Engineer: What surface of the target does this nanobody cover?

Analyst: A helical face of a CHASE3 domain-containing protein from Gammaproteobacteria, where alanines, valines and small polar residues lie alongside acidic side chains. The binding effects discussed here are predicted from computed structures, and none is measured.

Engineer: Here is the target sequence: MSGVTETRLKVYQATALFSVLFALVGFSYNVWRLEVTEHNSNVREASFELLLQLAELEQVVYAAHYDRDLERGSPRDGWVKVGLINDLSGTCGEAVVASAAVLKAVWSSNWAQMAEQSSATDAVVTAIDDTRAEVRAVLSTLN

And the starting nanobody: DVQLVESGGGLVQPGGSLRLSCAASESILDIRLMAWYRQGPGEQRELVAVINRRGFAIYADSVKGRFTISRDNAKNMVYLLMSNLRPEDTAVYYCNRGSRGPWGQGTQVTVSS

The predicted pose of the binder on its target:
Amino acid sequence: MSGVTETRLKVYQATALFSVLFALVGFSYNVWRLEVTEHNSNVREASFELLLQLAELEQVVYAAHYDRDLERGSPRDGWVKVGLINDLSGTCGEAVVASAAVLKAVWSSNWAQMAEQSSATDAVVTAIDDTRAEVRAVLSTLN
Amino acid sequence: DVQLVESGGGLVQPGGSLRLSCAASESILDIRLMAWYRQGPGEQRELVAVINRRGFAIYADSVKGRFTISRDNAKNMVYLLMSNLRPEDTAVYYCNRGSRGPWGQGTQVTVSS
Repeated sequence: MSGVTETRLKVYQATALFSVLFALVGFSYNVWRLEVTEHNSNVREASFELLLQLAELEQVVYAAHYDRDLERGSPRDGWVKVGLINDLSGTCGEAVVASAAVLKAVWSSNWAQMAEQSSATDAVVTAIDDTRAEVRAVLSTLN
Repeated sequence: DVQLVESGGGLVQPGGSLRLSCAASESILDIRLMAWYRQGPGEQRELVAVINRRGFAIYADSVKGRFTISRDNAKNMVYLLMSNLRPEDTAVYYCNRGSRGPWGQGTQVTVSS
């Protein structure tokens, strides 16, 4: 009787410990899922804002070059948008950071010539397109 | 998937030079960004240089003026010419298409006396 009672107590204790461990694993999984969902929501929001800023930057470039309209194509507005694109890129991962950095460098080198020189405009538009492609790739990986 | 294989690493003395190569399994003409990254012992991977499809390149501040990235679309190759190497350049160097996986094995560069 004593040996059987002690064995049952050990089984109950092991079962209780096992149940607590499973509950902790389940809770940890749920916490992890909440963090992933919040992260993806932040990345998606930043990505949509990036797509908007990239589209607006492209309008600045076209207004300056094709429309010869330096109010709508103001280099100052372009610098502001390039800065915001770089600030937002960190939320979207290394590929977007890298493409946004290249875009900033291309803009710095070409903003003064883009109204007159199609090669400067093409360089800036290429960098915008490359950054847009990276942002879209990030969006396609989100659930 | 484009497979990228890094090579050209080795042991060099401070002030020496190396040229790293990245061979692609497919044409790189349509790949928008090609980049070199490095990871030192116990450190996070960091961007070293990026080149876009028009040949415009940027560099990390720590390597600017010493390293040159280039791409040869005809040979499907990306290069990193490293000059005036310092002990802090010791790392595994990786070639990647804009930080997208998968990563290759990399090539070890060791700069020591």

How do they meet?

Analyst: Numbering runs sequentially along each chain, without an antibody scheme. In the binder's CDR1, L33 rests on target S99 and R32 forms a salt bridge with D130. In CDR2, R53 also pairs with D130, R54 lies against D122, A123 and T126, and V50, N52, F56 and I58 cover the stretch from A101 to S109. In CDR3, the binder's own S99 meets target E94, and R100 pairs with E134. Each mutant is compared with the baseline, the best design so far.

Engineer: What does S99G do in the binder's CDR3?

Analyst: It comes out far ahead in the prediction and becomes the baseline. Serine lies against target E94 and hydrogen-bonds to it, whereas glycine only grazes it. Meanwhile, binder L33 gains contact with target A98. Glycine may let the loop settle into a shape worth more than the lost hydrogen bond.

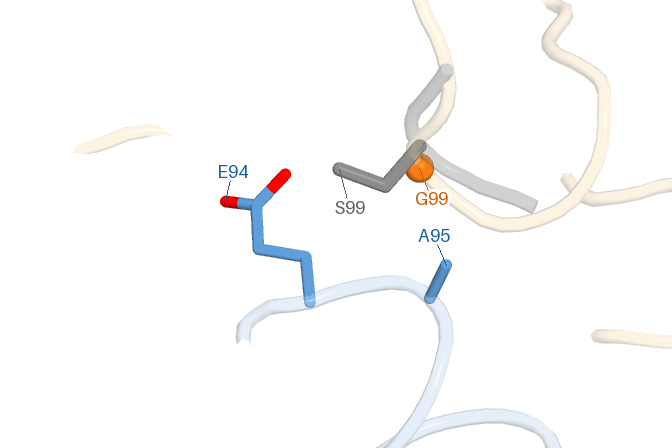
S99G near target E94 and A95, with the old side chain gray, the new one orange and target residues blue. Dashes in these pictures mark polar contacts in a single prediction; the discussion ignores those that don't recur across predictions.

Engineer: And F56I, in CDR2?

Analyst: That mutant is far inferior by the score. Phenylalanine covers target A105, V106 and S109, but with isoleucine the nanobody cannot be placed reliably. Both are hydrophobic, so the flat ring probably offers a fit that a shorter, branched side chain cannot.

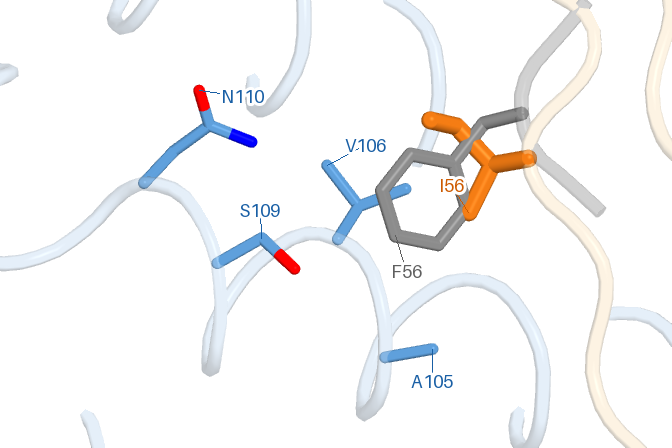
F56I beside target A105, V106, S109 and N110.

Engineer: How does L33F fare in CDR1?

Analyst: It is computed to be strongly unfavorable. Leucine sits on target A98 and S99. The ring keeps S99, leaves A98 and reaches V102, D130 and E134, while binder R32 loses its salt bridge with D130. Touching more residues does not help here, perhaps because the bulk intrudes on the acidic patch.

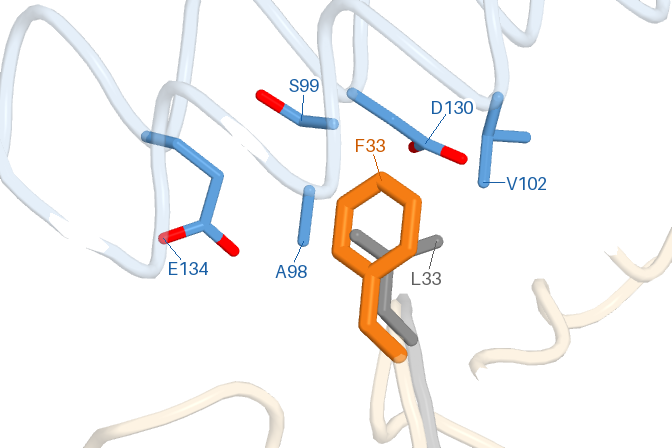
L33F with target A98, S99, V102, D130 and E134.

Engineer: What about F56W?

Analyst: It comes out behind in the prediction. Tryptophan retains target V106 and S109, gives up A105 and extends to N110 and A123. An aromatic ring at least preserves a credible complex, unlike isoleucine, but the larger one seems to fit less well than phenylalanine.

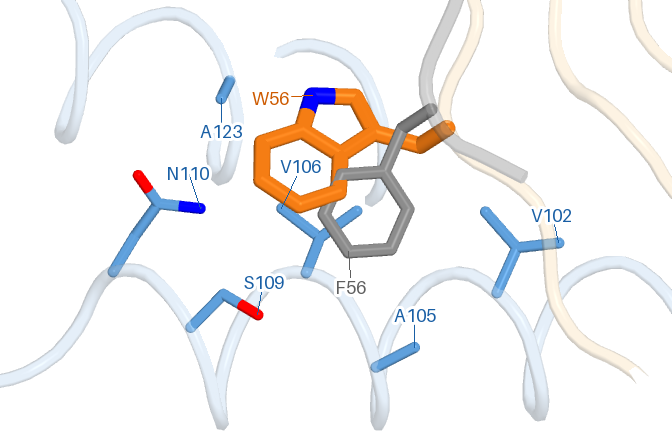
F56W among target V102, A105, V106, S109, N110 and A123.

Engineer: What happens with G98R in CDR3?

Analyst: By the score it is far inferior. Glycine only brushes target E94, A95 and A98, and arginine leaves the binding geometry uncertain. Nearby glutamates might seem to invite a positive charge, but a long, charged side chain may be poorly accommodated against the alanines.

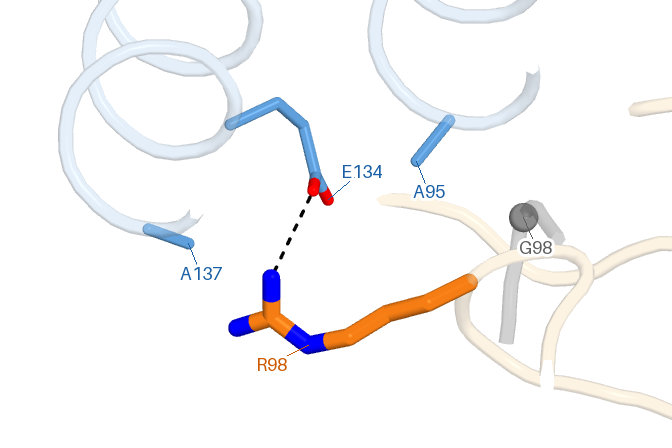
G98R near target A95, E134 and A137.

Engineer: And R54Y, in CDR2?

Analyst: The prediction puts it far behind. Arginine lies along target D122, A123 and T126, and no dependable arrangement emerges with tyrosine. Although arginine makes no salt bridge here, its flexible chain and positive charge near D122 plausibly suit the site better than a rigid, neutral ring.

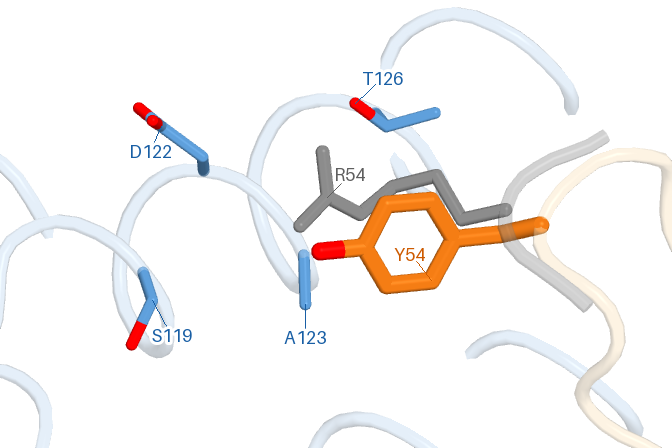
R54Y beside target S119, D122, A123 and T126.

Engineer: What does M34L do in CDR1?

Analyst: It is computed to be favorable, and joins S99G in the baseline. Neither methionine nor leucine makes steady contact with the target, so the contacts do not explain the gain. This position usually points into a nanobody's core, where leucine might support the loop differently.

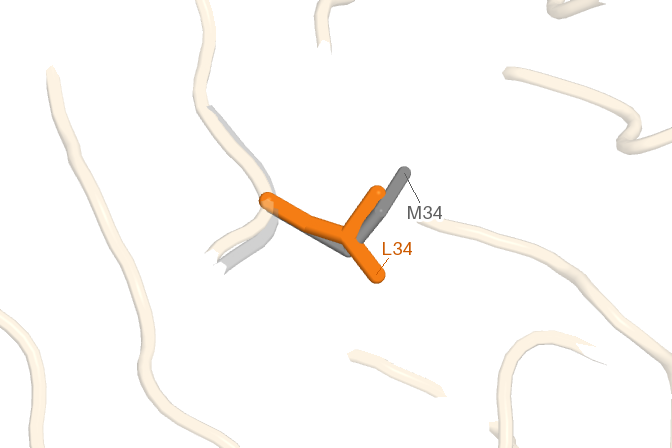
M34L, with no target residue close enough to be drawn.

Engineer: How does R100H compare, in CDR3?

Analyst: It is about level by the score, so arginine stays. Arginine touches target A95 and forms a salt bridge with E134. Histidine keeps A95, lies against E134 and hydrogen-bonds to it. A compact polar partner can apparently stand in for the charged one.

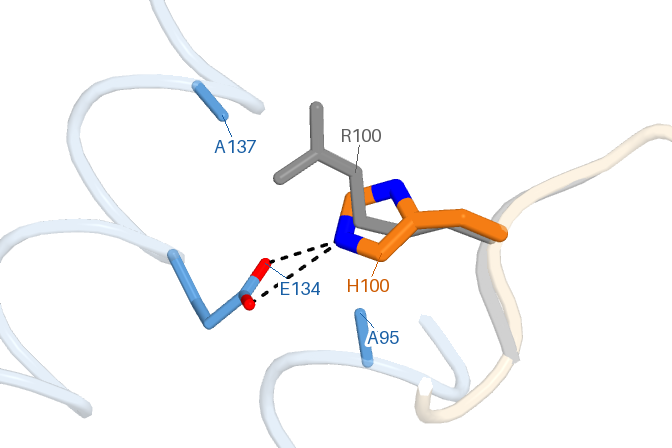
R100H with target A95, E134 and A137.

Engineer: And I58L, in CDR2?

Analyst: The prediction is essentially unchanged, and the baseline keeps isoleucine. Both isomers rest on target A101 and V102. This nonpolar spot seems indifferent to where the side chain branches.

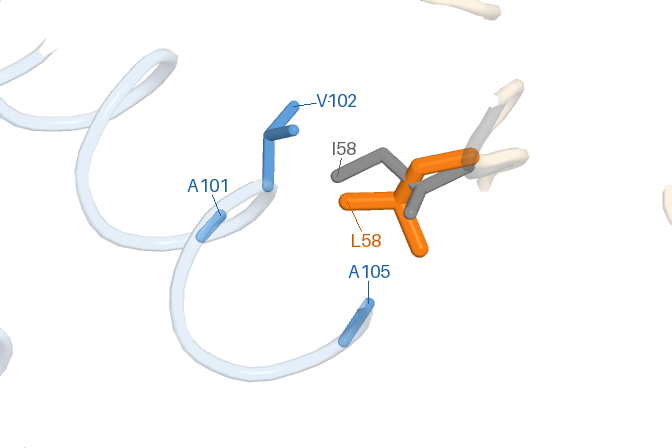
I58L beside target A101, V102 and A105.

Engineer: What about G98R again, now with M34L present?

Analyst: It again comes out far behind in the prediction. In this baseline, glycine makes a backbone-to-backbone hydrogen bond with target A95, while the arginine mutant still has no trustworthy placement. The bond suggests a close approach to the helix, which may leave a charged group nowhere suitable to go.

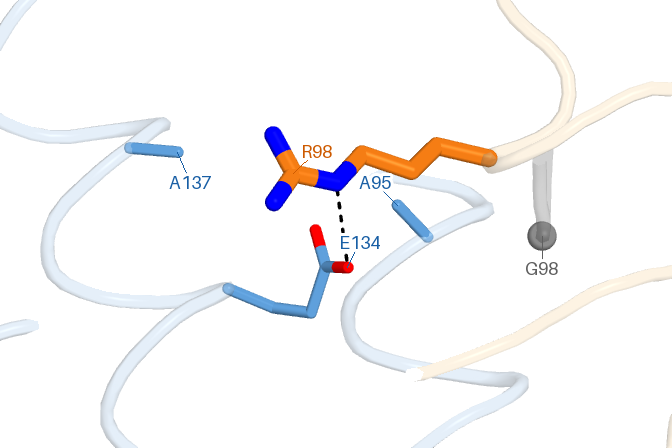
G98R in the M34L background, near target A95, E134 and A137.

Engineer: What is the result for L33T?

Analyst: It is inferior by the score. Leucine's contacts with target A98 and S99 fade to light touches, and threonine just skims E134. Binder R53 gains packing against D130, evidently without compensating. Taken with L33F, this suggests a site that suits a medium-sized aliphatic side chain.

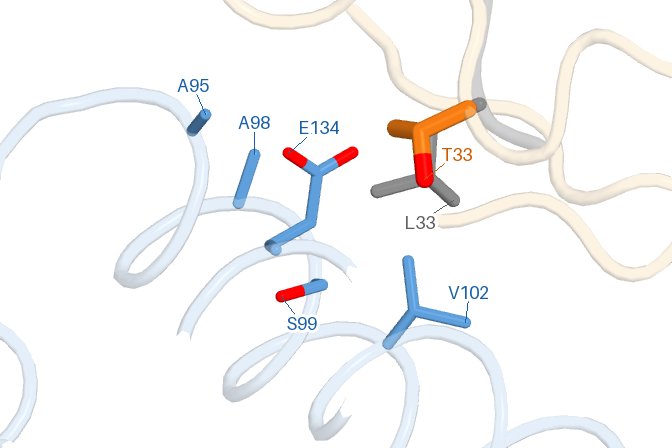
L33T with target A95, A98, S99, V102 and E134.

Engineer: And G99Y?

Analyst: That mutation is computed to be highly unfavorable. Tyrosine presses against target E94, which glycine hardly reaches, and the binder's framework residue R45 loses its salt bridge with E94. Since glycine also outranks serine, a side chain here probably obstructs the approach or restricts the loop.

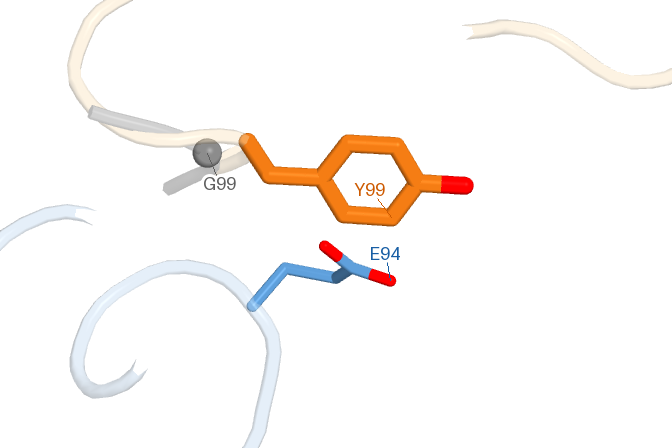
G99Y beside target E94.

Engineer: What does V50S do in CDR2?

Analyst: It comes out roughly even in the prediction and is not kept. Serine loses most of valine's contact with target V102, but binder L33 shifts from target S99 onto V102. Binder R32 switches its salt bridge from D130 to E134, and R53 gains packing against D130. The neighbors appear to absorb the change.

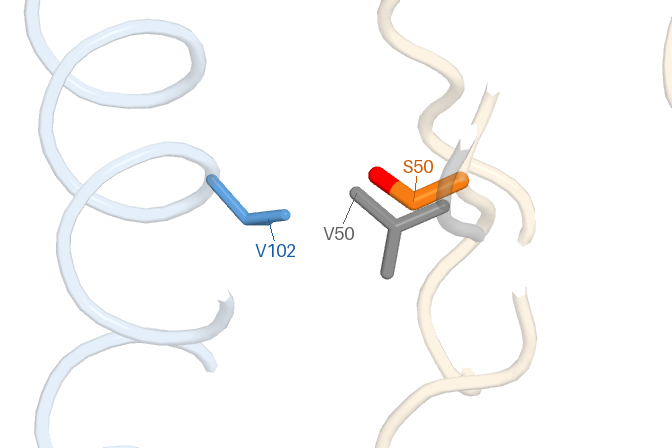
V50S beside target V102.

Engineer: How about R53N, in the same loop?

Analyst: It is far inferior by the score. Arginine lies on target T126 and forms a salt bridge with D130, and with asparagine the complex cannot be modelled with confidence. A short, neutral amide probably lacks both the reach and the charge to hold that aspartate.

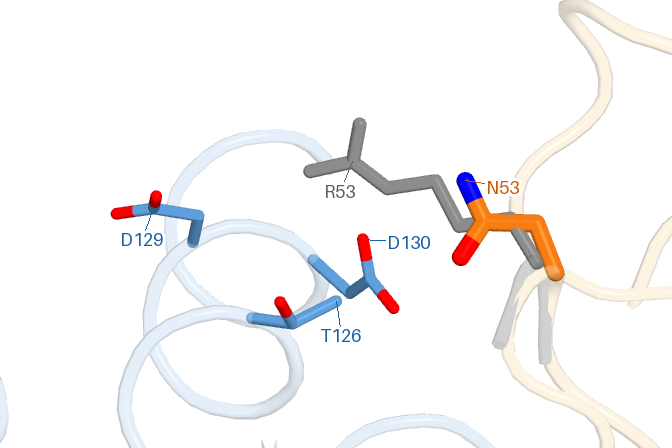
R53N near target T126, D129 and D130.

Engineer: And G98L?

Analyst: It comes out ahead in the prediction and enters the baseline. Glycine's backbone hydrogen bond with target A95 gives way to leucine packing against A95 and A98. Elsewhere, binder F56 trades A105 for A123, R53 leaves T126, and R45 loses its salt bridge with E94. Covering the alanines with a nonpolar group likely outweighs these losses. It also suggests that arginine's trouble here is its charge or length, since some bulk is welcome.

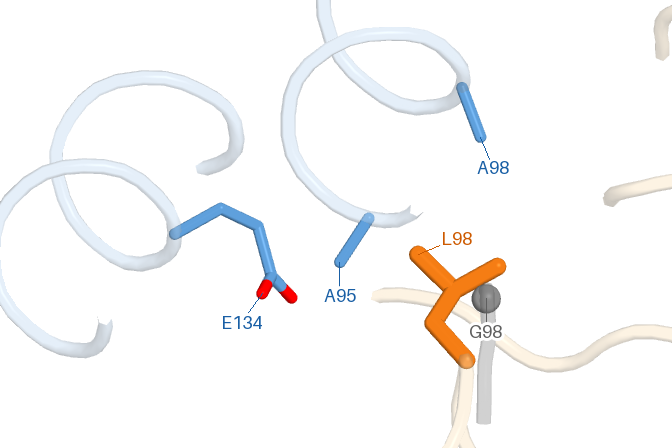
G98L with target A95, A98 and E134.

Engineer: What happens with R100Y?

Analyst: The prediction places it far behind. Arginine's salt bridge with target E134 becomes a hydrogen bond, and tyrosine touches A95. Binder R32 moves its salt bridge from D130 to E134, while framework Y37 gains contact and a hydrogen bond with E94. Histidine makes similar contacts at no clear cost in an earlier baseline, and R32 switches harmlessly in V50S, so the contacts leave the penalty unexplained. The larger ring may be responsible.

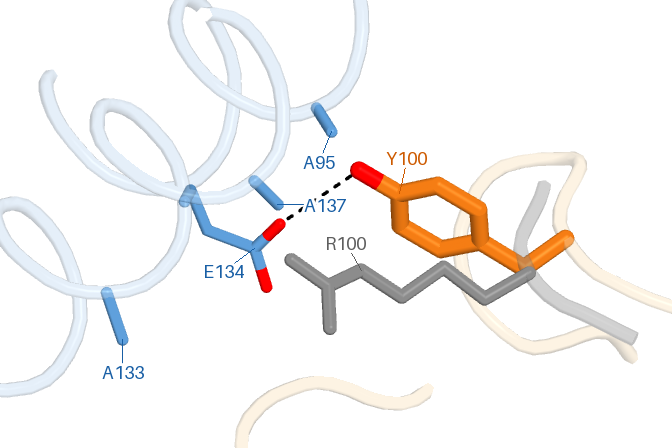
R100Y among target A95, A133, E134 and A137.

Engineer: And G55E, in CDR2?

Analyst: It is computed to be about neutral, so glycine remains. Neither residue keeps steady contact with the target, which may be why an added negative charge is tolerated despite the acidic surface.

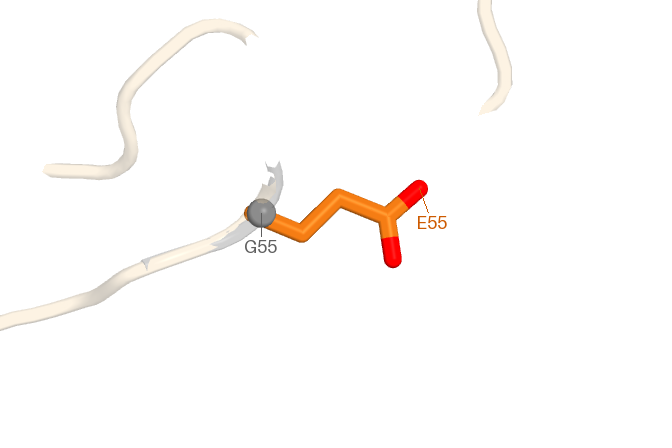
G55E, with no target residue near enough to be shown.

Engineer: Which design is best overall?

Analyst: The one carrying M34L+G98L+S99G. It is far superior to the start by the score, and its interface is predicted with confidence. Its sequence is: DVQLVESGGGLVQPGGSLRLSCAASESILDIRLLAWYRQGPGEQRELVAVINRRGFAIYADSVKGRFTISRDNAKNMVYLLMSNLRPEDTAVYYCNRLGRGPWGQGTQVTVSS

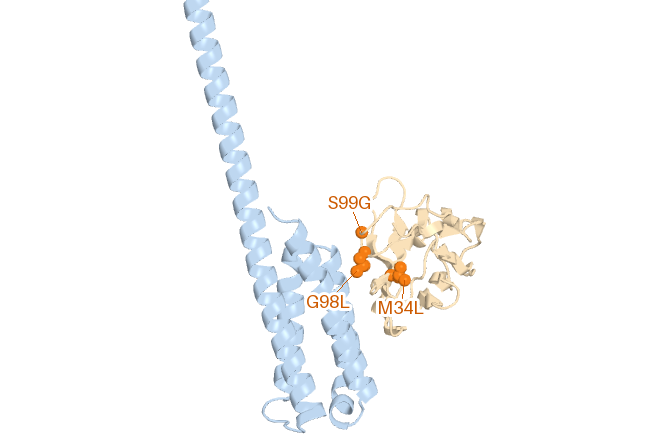
The whole final complex, with the target pale blue, the binder pale orange and side chains that differ from the start as orange spheres.

Engineer: So what does this target want from a binder?

Analyst: The predictions favor arginines along the acidic side and well-fitted nonpolar groups over the alanines and valines. Binder R32 and R53 pair with target D130, R54 lies over D122, A123 and T126, and R100 pairs with E134. Histidine can serve at 100, and R32 is supported only by its contacts, since no mutant replaces it.

On the nonpolar side, they favor binder F56 against target V106 and A123, leucine at 33 against S99, leucine at 98 over A95 and A98, and either isoleucine or leucine at 58 over A101 and V102. Glycine is preferred at binder position 99 and leucine at the noncontacting position 34, while 50 and 55 tolerate the changes tried.

They weigh against shortening R53 to asparagine, arginine at 98, tyrosine at 54, 99 or 100, and the larger or smaller replacements tried for L33 and F56. On this surface, the fit of a side chain appears to matter more than simply adding contacts.